The surface this nanobody covers is made of two stretches of strand near the start of the target's chain, the loop between them, and a short loop from near the far end. It belongs to a cyanophage baseplate Pam3 plug gp18 domain-containing protein from Azospirillum baldaniorum. All the structures, and all the effects on binding, are computational predictions rather than measurements.

Target: MAEFEIPTIPAAQRMTITLGGTIYQLAIDWNGAASCWVLDITDQGGLGLVQGVPLVTGVNLLEQVGYLLIGGARAEILVQSDNNPDLVPSYETLGSTGHLYFTTP

Starting nanobody: QVQLQESGGGLVQAGGSLRLSCAGSGRVLRANYLAWFRQAPGKEREFVSSITRGIEVIVYRDSVKGRFTIARDNAANAVYLQMNSLKPEDTAVYYCAAGKNPLEPRYWGQGTQVTVSS

Structure prediction before any mutation:
Amino acid sequence: MAEFEIPTIPAAQRMTITLGGTIYQLAIDWNGAASCWVLDITDQGGLGLVQGVPLVTGVNLLEQVGYLLIGGARAEILVQSDNNPDLVPSYETLGSTGHLYFTTP
Amino acid sequence: QVQLQESGGGLVQAGGSLRLSCAGSGRVLRANYLAWFRQAPGKEREFVSSITRGIEVIVYRDSVKGRFTIARDNAANAVYLQMNSLKPEDTAVYYCAAGKNPLEPRYWGQGTQVTVSS
Repeated sequence: MAEFEIPTIPAAQRMTITLGGTIYQLAIDWNGAASCWVLDITDQGGLGLVQGVPLVTGVNLLEQVGYLLIGGARAEILVQSDNNPDLVPSYETLGSTGHLYFTTP
Repeated sequence: QVQLQESGGGLVQAGGSLRLSCAGSGRVLRANYLAWFRQAPGKEREFVSSITRGIEVIVYRDSVKGRFTIARDNAANAVYLQMNSLKPEDTAVYYCAAGKNPLEPRYWGQGTQVTVSS
């Protein structure tokens, strides 16, 4: 199992990350109505792999795309907070005490 | 002692381009995060873009994505910010930063002024 943190900031952000030789684009935006951060993932061709998934703890954010293989393996994206791993990141804590992790078996 | 030094700022008309450079010691520029921040008058310093070491992750603030490009040159011990399609709201002092945590950089440059006129 390999795990690394995807760096985040408490602002609307866009990321390019290369995993297993494949480039993915991530977008993280704040949903004020739902009071949560939201993740979108697309491939280089613009295909939406994950859309509008809340950054909440206790679940694999990639669960609904279980067919997605990164580097030939099923991957997970998890959210955890320092000192209280079940605490959902607030607007201000994303990137400081609230963390986004990427794992592969 | 100054461990990071920005250059390349200046005055440019809207729609124009500038390329900022940040030079430093190899130790500082090999930090996990290299980043650009900016601070407009009367506002708090804000994150613009970052690039990580190892597994490369490039992050942009949404408002600059597609216009700004961060790049690292390890041989030159430098990081760059290419800024295209500049807008008056991009006017700010731009800072180069380095550290292990993107929200709490350990090293900062002195800043370089970018002014975009209409």

We number each chain sequentially, without an antibody scheme. Initially, the nanobody's Ile58, Tyr60 and Asp62 make backbone hydrogen bonds to the target's Thr16, Arg14 and Ala12, while CDR3 rests on the loops. Every change is made to the nanobody's working design, its best version so far.

## Variant 1: Position 56

Glu56Ile, in CDR2, ranks worse than the starting design. The glutamate only grazes the target's Thr16, Ile17 and Thr18. With isoleucine there is no reliable pose, so contacts cannot explain the drop.

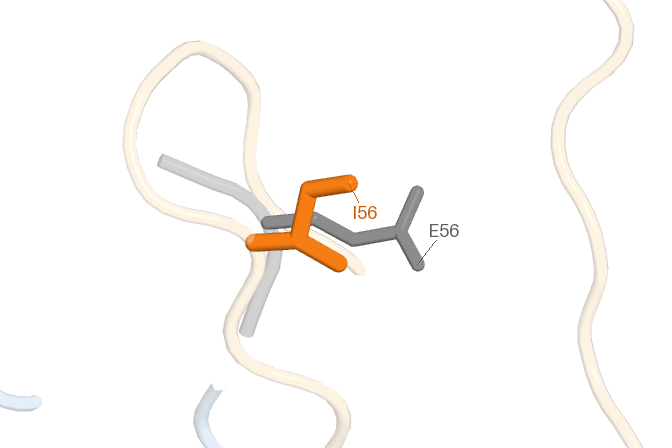
Glu56Ile, with no target residue near enough to draw; close-ups show old side chains in gray, new ones in orange and target residues in blue. Only one of the repeated predictions is pictured each time, with dashes for its possible hydrogen bonds; the text follows the consensus of the predictions, so the two can differ.

## Variant 2: Positions 55, 59 and 102

Ile55Phe, Val59Thr and Pro102Leu together score below the starting design. The original residues lie against the target's Phe4, Met15 and Pro7, respectively. Three hydrophobic contacts are altered at once and the placement becomes uncertain, so we cannot single out a cause.

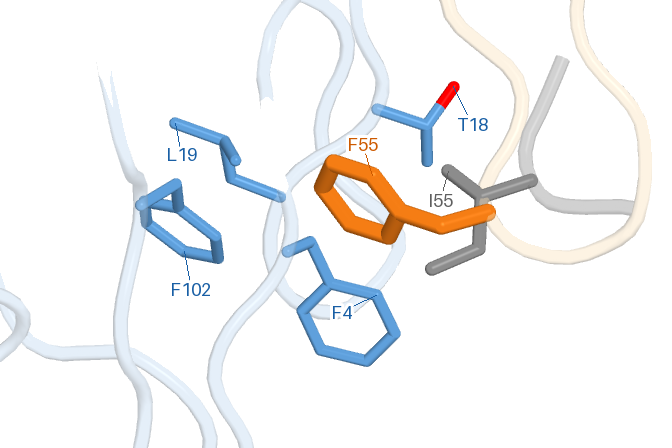
Ile55Phe beside the target's Phe4, Thr18, Leu19 and Phe102.

## Variant 3: Position 58

Ile58Leu is predicted to stabilize the complex. This CDR2 residue keeps its backbone hydrogen bond to the target's Thr16 and now packs against it too. Leucine branches farther from the backbone, which may improve its reach. This becomes the working design.

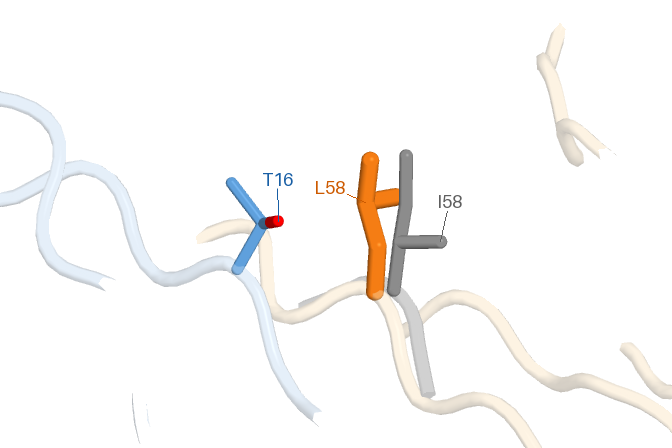
Ile58Leu beside the target's Thr16.

## Variant 4: Position 57

Val57Ile ranks worse, and we keep valine. It nestles among the target's Phe4, Pro7, Met15 and Ile17, whereas isoleucine loses Met15. In this setting, the extra carbon seems to fit less well.

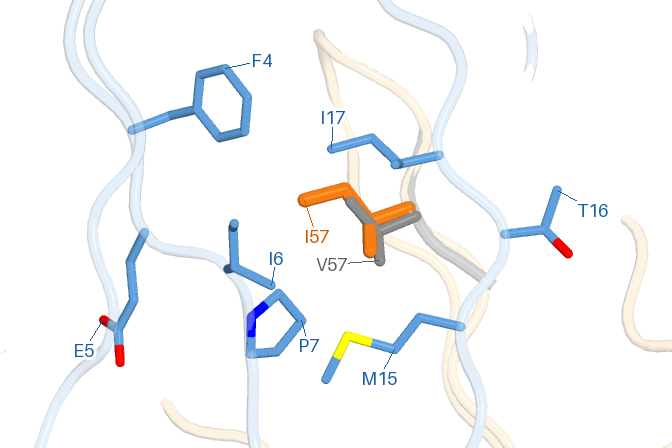
Val57Ile among the target's Phe4, Pro7, Met15 and Ile17.

## Variant 5: Positions 33, 58 and 59

Tyr33Arg, Leu58Pro and Val59Ser score far below the working design, with no dependable pose. The old side chains contact the target's Pro7, Thr16 and Met15. Proline lacks a backbone NH for strand pairing, and the other two changes add polarity against hydrophobic partners. Any of these could contribute.

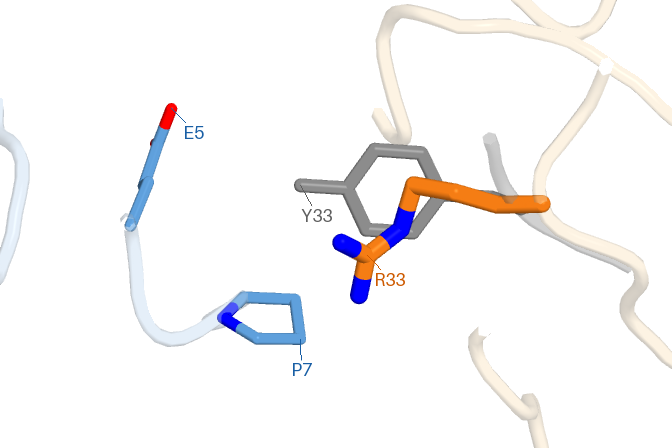
Tyr33Arg laid onto the earlier pose, near the target's Glu5 and Pro7.

## Variant 6: Position 102

Pro102Asn, in CDR3, ranks better and is carried forward. Proline is by now only brushing the target's Pro7 and Thr8. Asparagine sits against Pro7 and hydrogen-bonds to Glu5, which plausibly outweighs the nanobody's Tyr33 losing its own contact with Pro7.

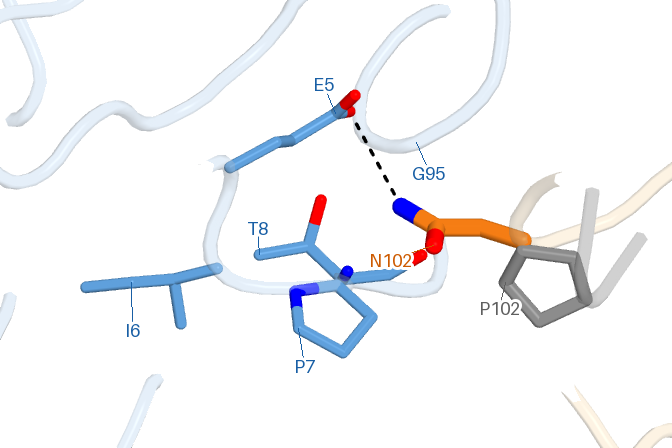
Pro102Asn near the target's Glu5, Pro7 and Thr8.

## Variant 7: Positions 52, 56 and 57

Thr52Leu, Glu56Leu and Val57Ile are predicted to destabilize the complex greatly. The nanobody's Thr52 and Val57 both touch the target's Pro7, so enlarging both might crowd it. Without a trustworthy pose, that remains a guess.

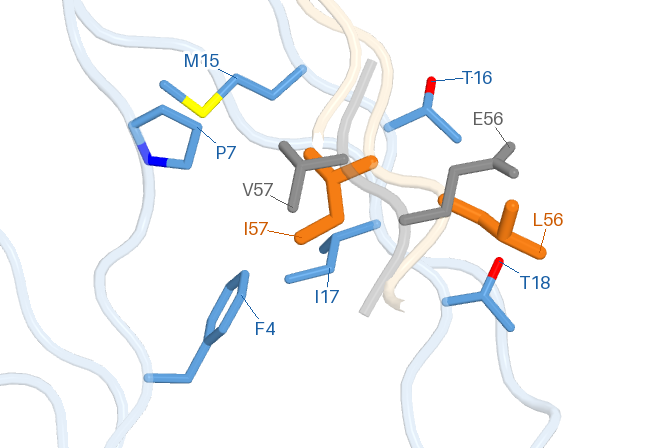
Val57Ile and Glu56Leu laid onto the earlier pose, by the target's Phe4, Pro7 and Met15 through Thr18.

## Variant 8: Position 55

Ile55Pro, in CDR2, scores below the working design. Proline holds on to the target's Phe4 but trades Ile17 for Leu19. The nanobody's Asn102 also loses its bond to Glu5, so the shift extends beyond CDR2.

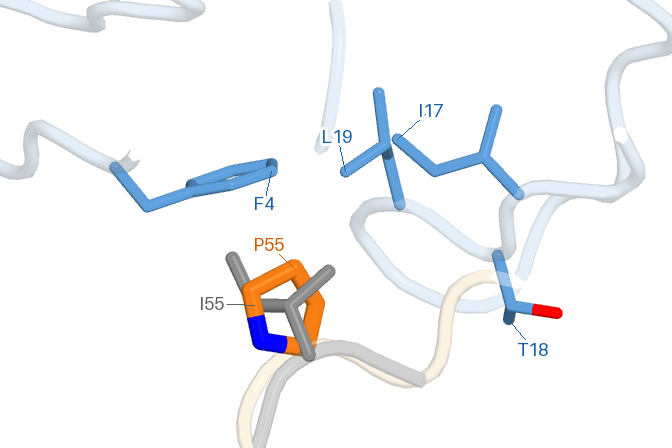
Ile55Pro with the target's Phe4, Ile17, Thr18 and Leu19.

## Variant 9: Position 103

Leu103Gly, in CDR3, ranks far worse. Leucine leans on the target's Ile9, while glycine hardly reaches Gly95. The nanobody's Tyr33 regains Pro7, but that apparently cannot offset a missing side chain and a probably floppier loop.

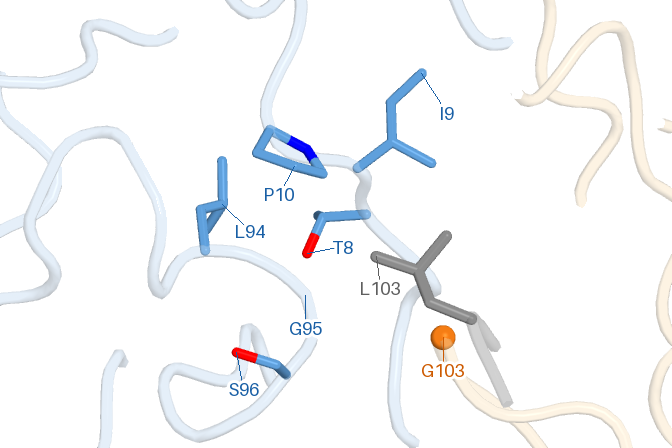
Leu103Gly near the target's Ile9, Pro10 and Gly95.

## Variant 10: Position 103

Leu103Ser scores about level with the working design, so leucine stays. Serine gives up the target's Ile9 but hydrogen-bonds to the backbone of Gly95, which may compensate. Elsewhere, Tyr33 and Ile55 pick up the target's Pro7 and Phe102, while Asn102 lets go of Glu5.

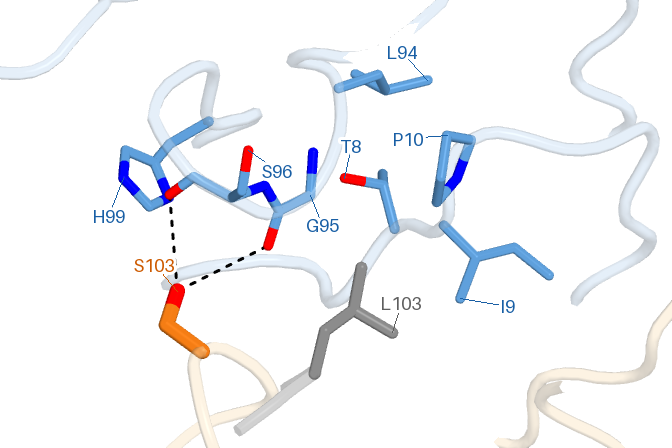
Leu103Ser near the target's Ile9, Gly95 and His99.

## Variant 11: Position 57

Val57Leu is predicted to destabilize the complex severely, and no convincing pose emerges. Leucine is amply hydrophobic, so its shape is the likelier problem in the space valine fills between the target's Phe4, Pro7, Met15 and Ile17.

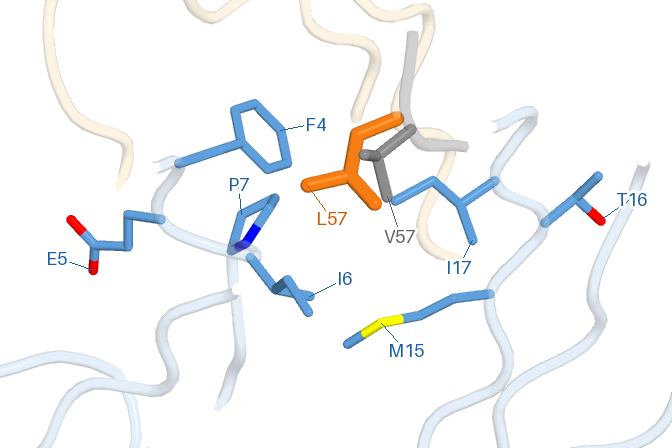
Val57Leu laid onto the earlier pose, among the target's Phe4, Pro7, Met15 and Ile17.

## Variant 12: Positions 55, 56 and 57

Ile55Pro, Glu56Leu and Val57Ile together rank better, and all three are kept. Pro55 meets the target's Phe4 and Leu19, and Ile57 meets Phe4, Pro7 and Ile17. Where glutamate made only glancing contact, Leu56 lies against the target's Thr18 and forms a backbone hydrogen bond with it. In CDR3, Asn102 switches its bond from the target's Glu5 to the Thr8 backbone, and Leu103 gains Ser96.

Remember that Ile55Pro and Val57Ile each ranked worse alone. The trio may work by jointly shaping CDR2 to pair farther along the target's strand.

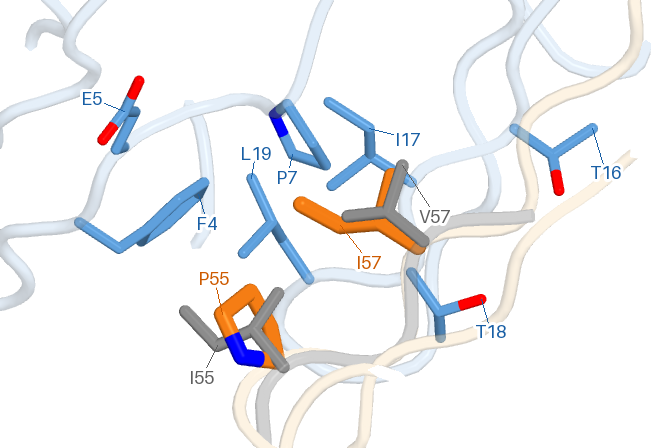
Val57Ile and Ile55Pro with the target's Phe4, Pro7, Ile17 and Leu19.

## Variant 13: Positions 52, 102 and 103

Thr52Leu, Asn102Pro and Leu103Ser score far below the working design. Leu52 makes firmer contact with the target's Pro7, but Pro102 drops the bond to Thr8. Ser103 abandons packing against the target's Ser96 and His99, merely skimming Gly95 and His99. The CDR3 losses may dominate, though this variant cannot separate the effects.

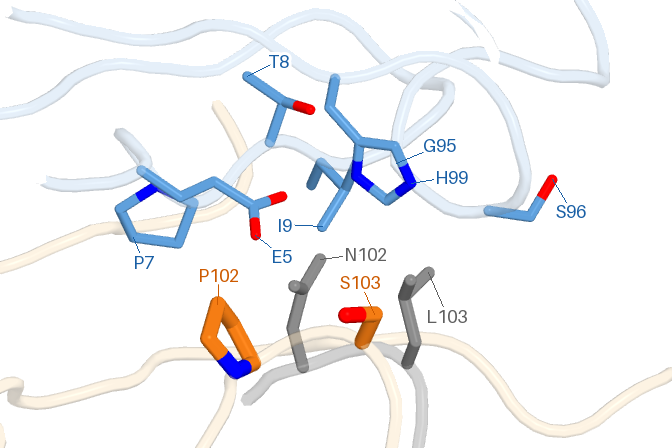
Asn102Pro and Leu103Ser near the target's Pro7, Thr8, Ser96 and His99.

## Variant 14: Position 102

Asn102Pro alone ranks far worse. Contact with the target's Pro7 survives, but proline cannot replace the hydrogen bond to the Thr8 backbone. That bond appears valuable in this particular design.

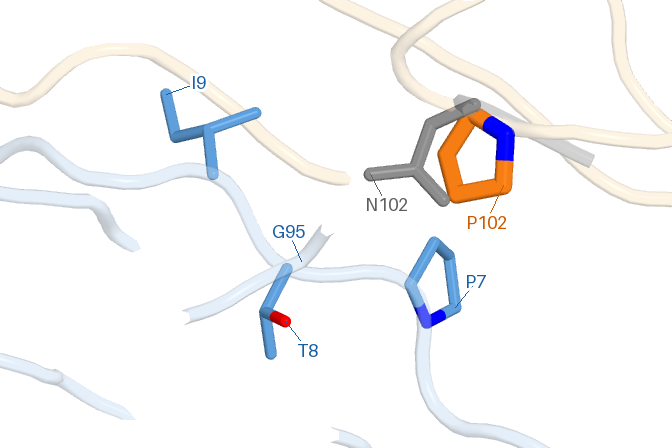
Asn102Pro beside the target's Pro7 and Thr8.

## Variant 15: Position 56

Leu56Ala is predicted to destabilize the complex sharply. Both the packing and the backbone bond with the target's Thr18 disappear, although the nanobody's Ile57 gains the target's Ile6. We can infer that leucine's side chain helps hold the backbones together here.

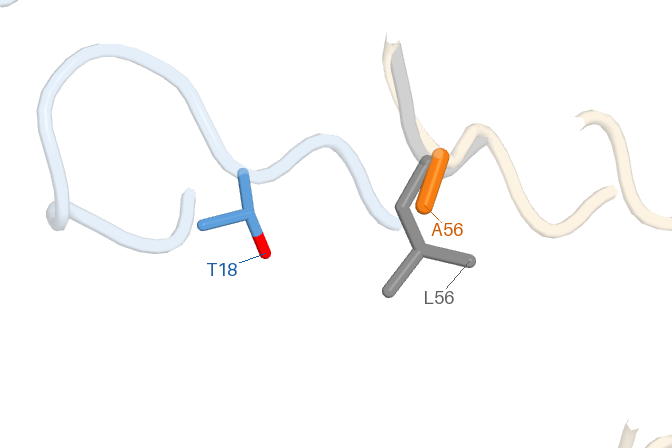
Leu56Ala beside the target's Thr18.

## Variant 16: Positions 31, 54 and 102

Ala31Met, Gly54Glu and Asn102Pro score above the working design and are adopted. Position 31 in CDR1 and position 54 in CDR2 have no persistent target contact, before or after. Pro102 again keeps the target's Pro7 and loses the Thr8 bond, while Leu103 recovers Ile9. Since Asn102Pro alone fared so poorly, one or both companions must matter, perhaps through loop shape. The contacts do not show how.

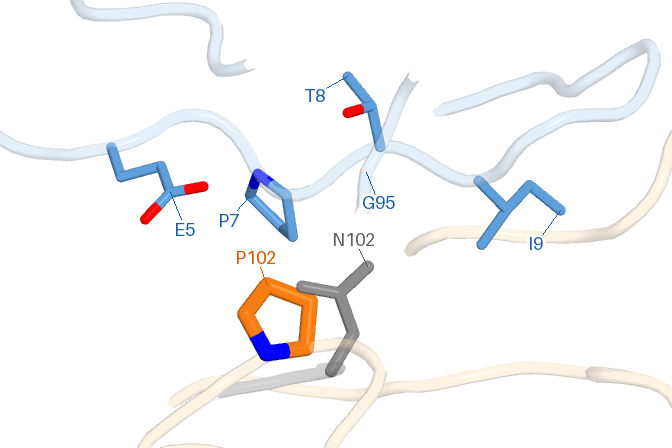
Asn102Pro near the target's Pro7, Thr8 and Ile9.

## Variant 17: Positions 30, 101 and 103

Arg30Ser, Asn101Gly and Leu103Ser rank about the same, leaving the working design unchanged. Positions 30 and 101 make no lasting contact with the target in either form. Position 103 exchanges the target's Ile9, Pro10 and Gly95 for Ser96, again suggesting that serine can find an alternative foothold.

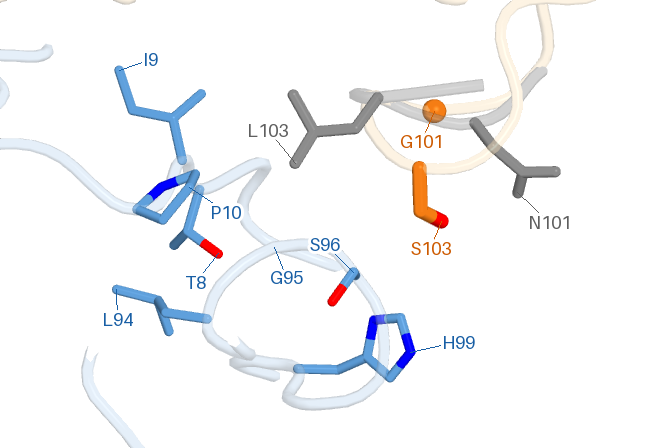
Leu103Ser and Asn101Gly near the target's Ile9, Pro10, Gly95 and Ser96.

## What this target wants

The best design overall is variant 16, which ranks far better than the start and has a confidently predicted interface. It carries Ala31Met, Gly54Glu, Ile55Pro, Glu56Leu, Val57Ile and Ile58Leu, with position 102 back to proline.

Final nanobody: QVQLQESGGGLVQAGGSLRLSCAGSGRVLRMNYLAWFRQAPGKEREFVSSITREPLILVYRDSVKGRFTIARDNAANAVYLQMNSLKPEDTAVYYCAAGKNPLEPRYWGQGTQVTVSS

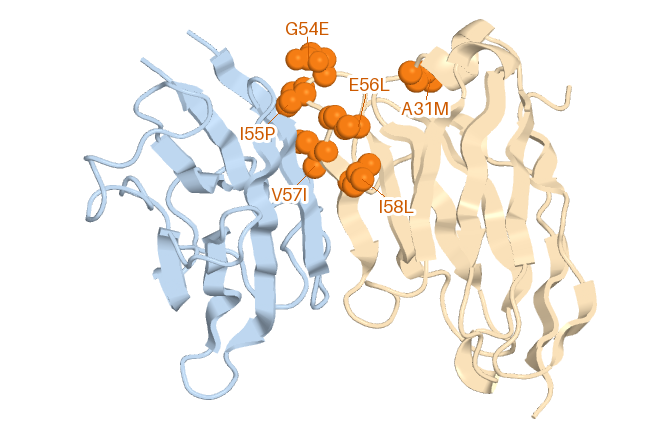
The final complex, with the target in pale blue, the nanobody in pale orange and side chains that differ from the start as orange spheres.

The predictions favor a binder that pairs with the target's strand. The nanobody's Leu56, Leu58, Tyr60 and Asp62 make backbone bonds to the target's Thr18, Thr16, Arg14 and Ala12, with leucine the preferred side chain at 56 and 58. The target's Arg14 also takes a salt bridge from Asp62 and packing from Lys65.

Alongside, the predictions favor well-fitted hydrophobic side chains: Pro55 against the target's Phe4 and Leu19, Ile57 against Phe4, Pro7 and Ile17, and Val59 against Met15. Pro55 and Ile57 pay off as a set with Leu56. Over the target's loops, the nanobody's Phe47 and Leu103 cover Ile9, and serine can sometimes substitute at 103. Position 102 rests on the target's Pro7, as either a hydrogen-bonding asparagine or, alongside Met31 and Glu54, a proline.

The predictions argue against isoleucine or alanine at 56, leucine at 57 and glycine at 103, and they warn against judging a loop residue apart from its neighbors.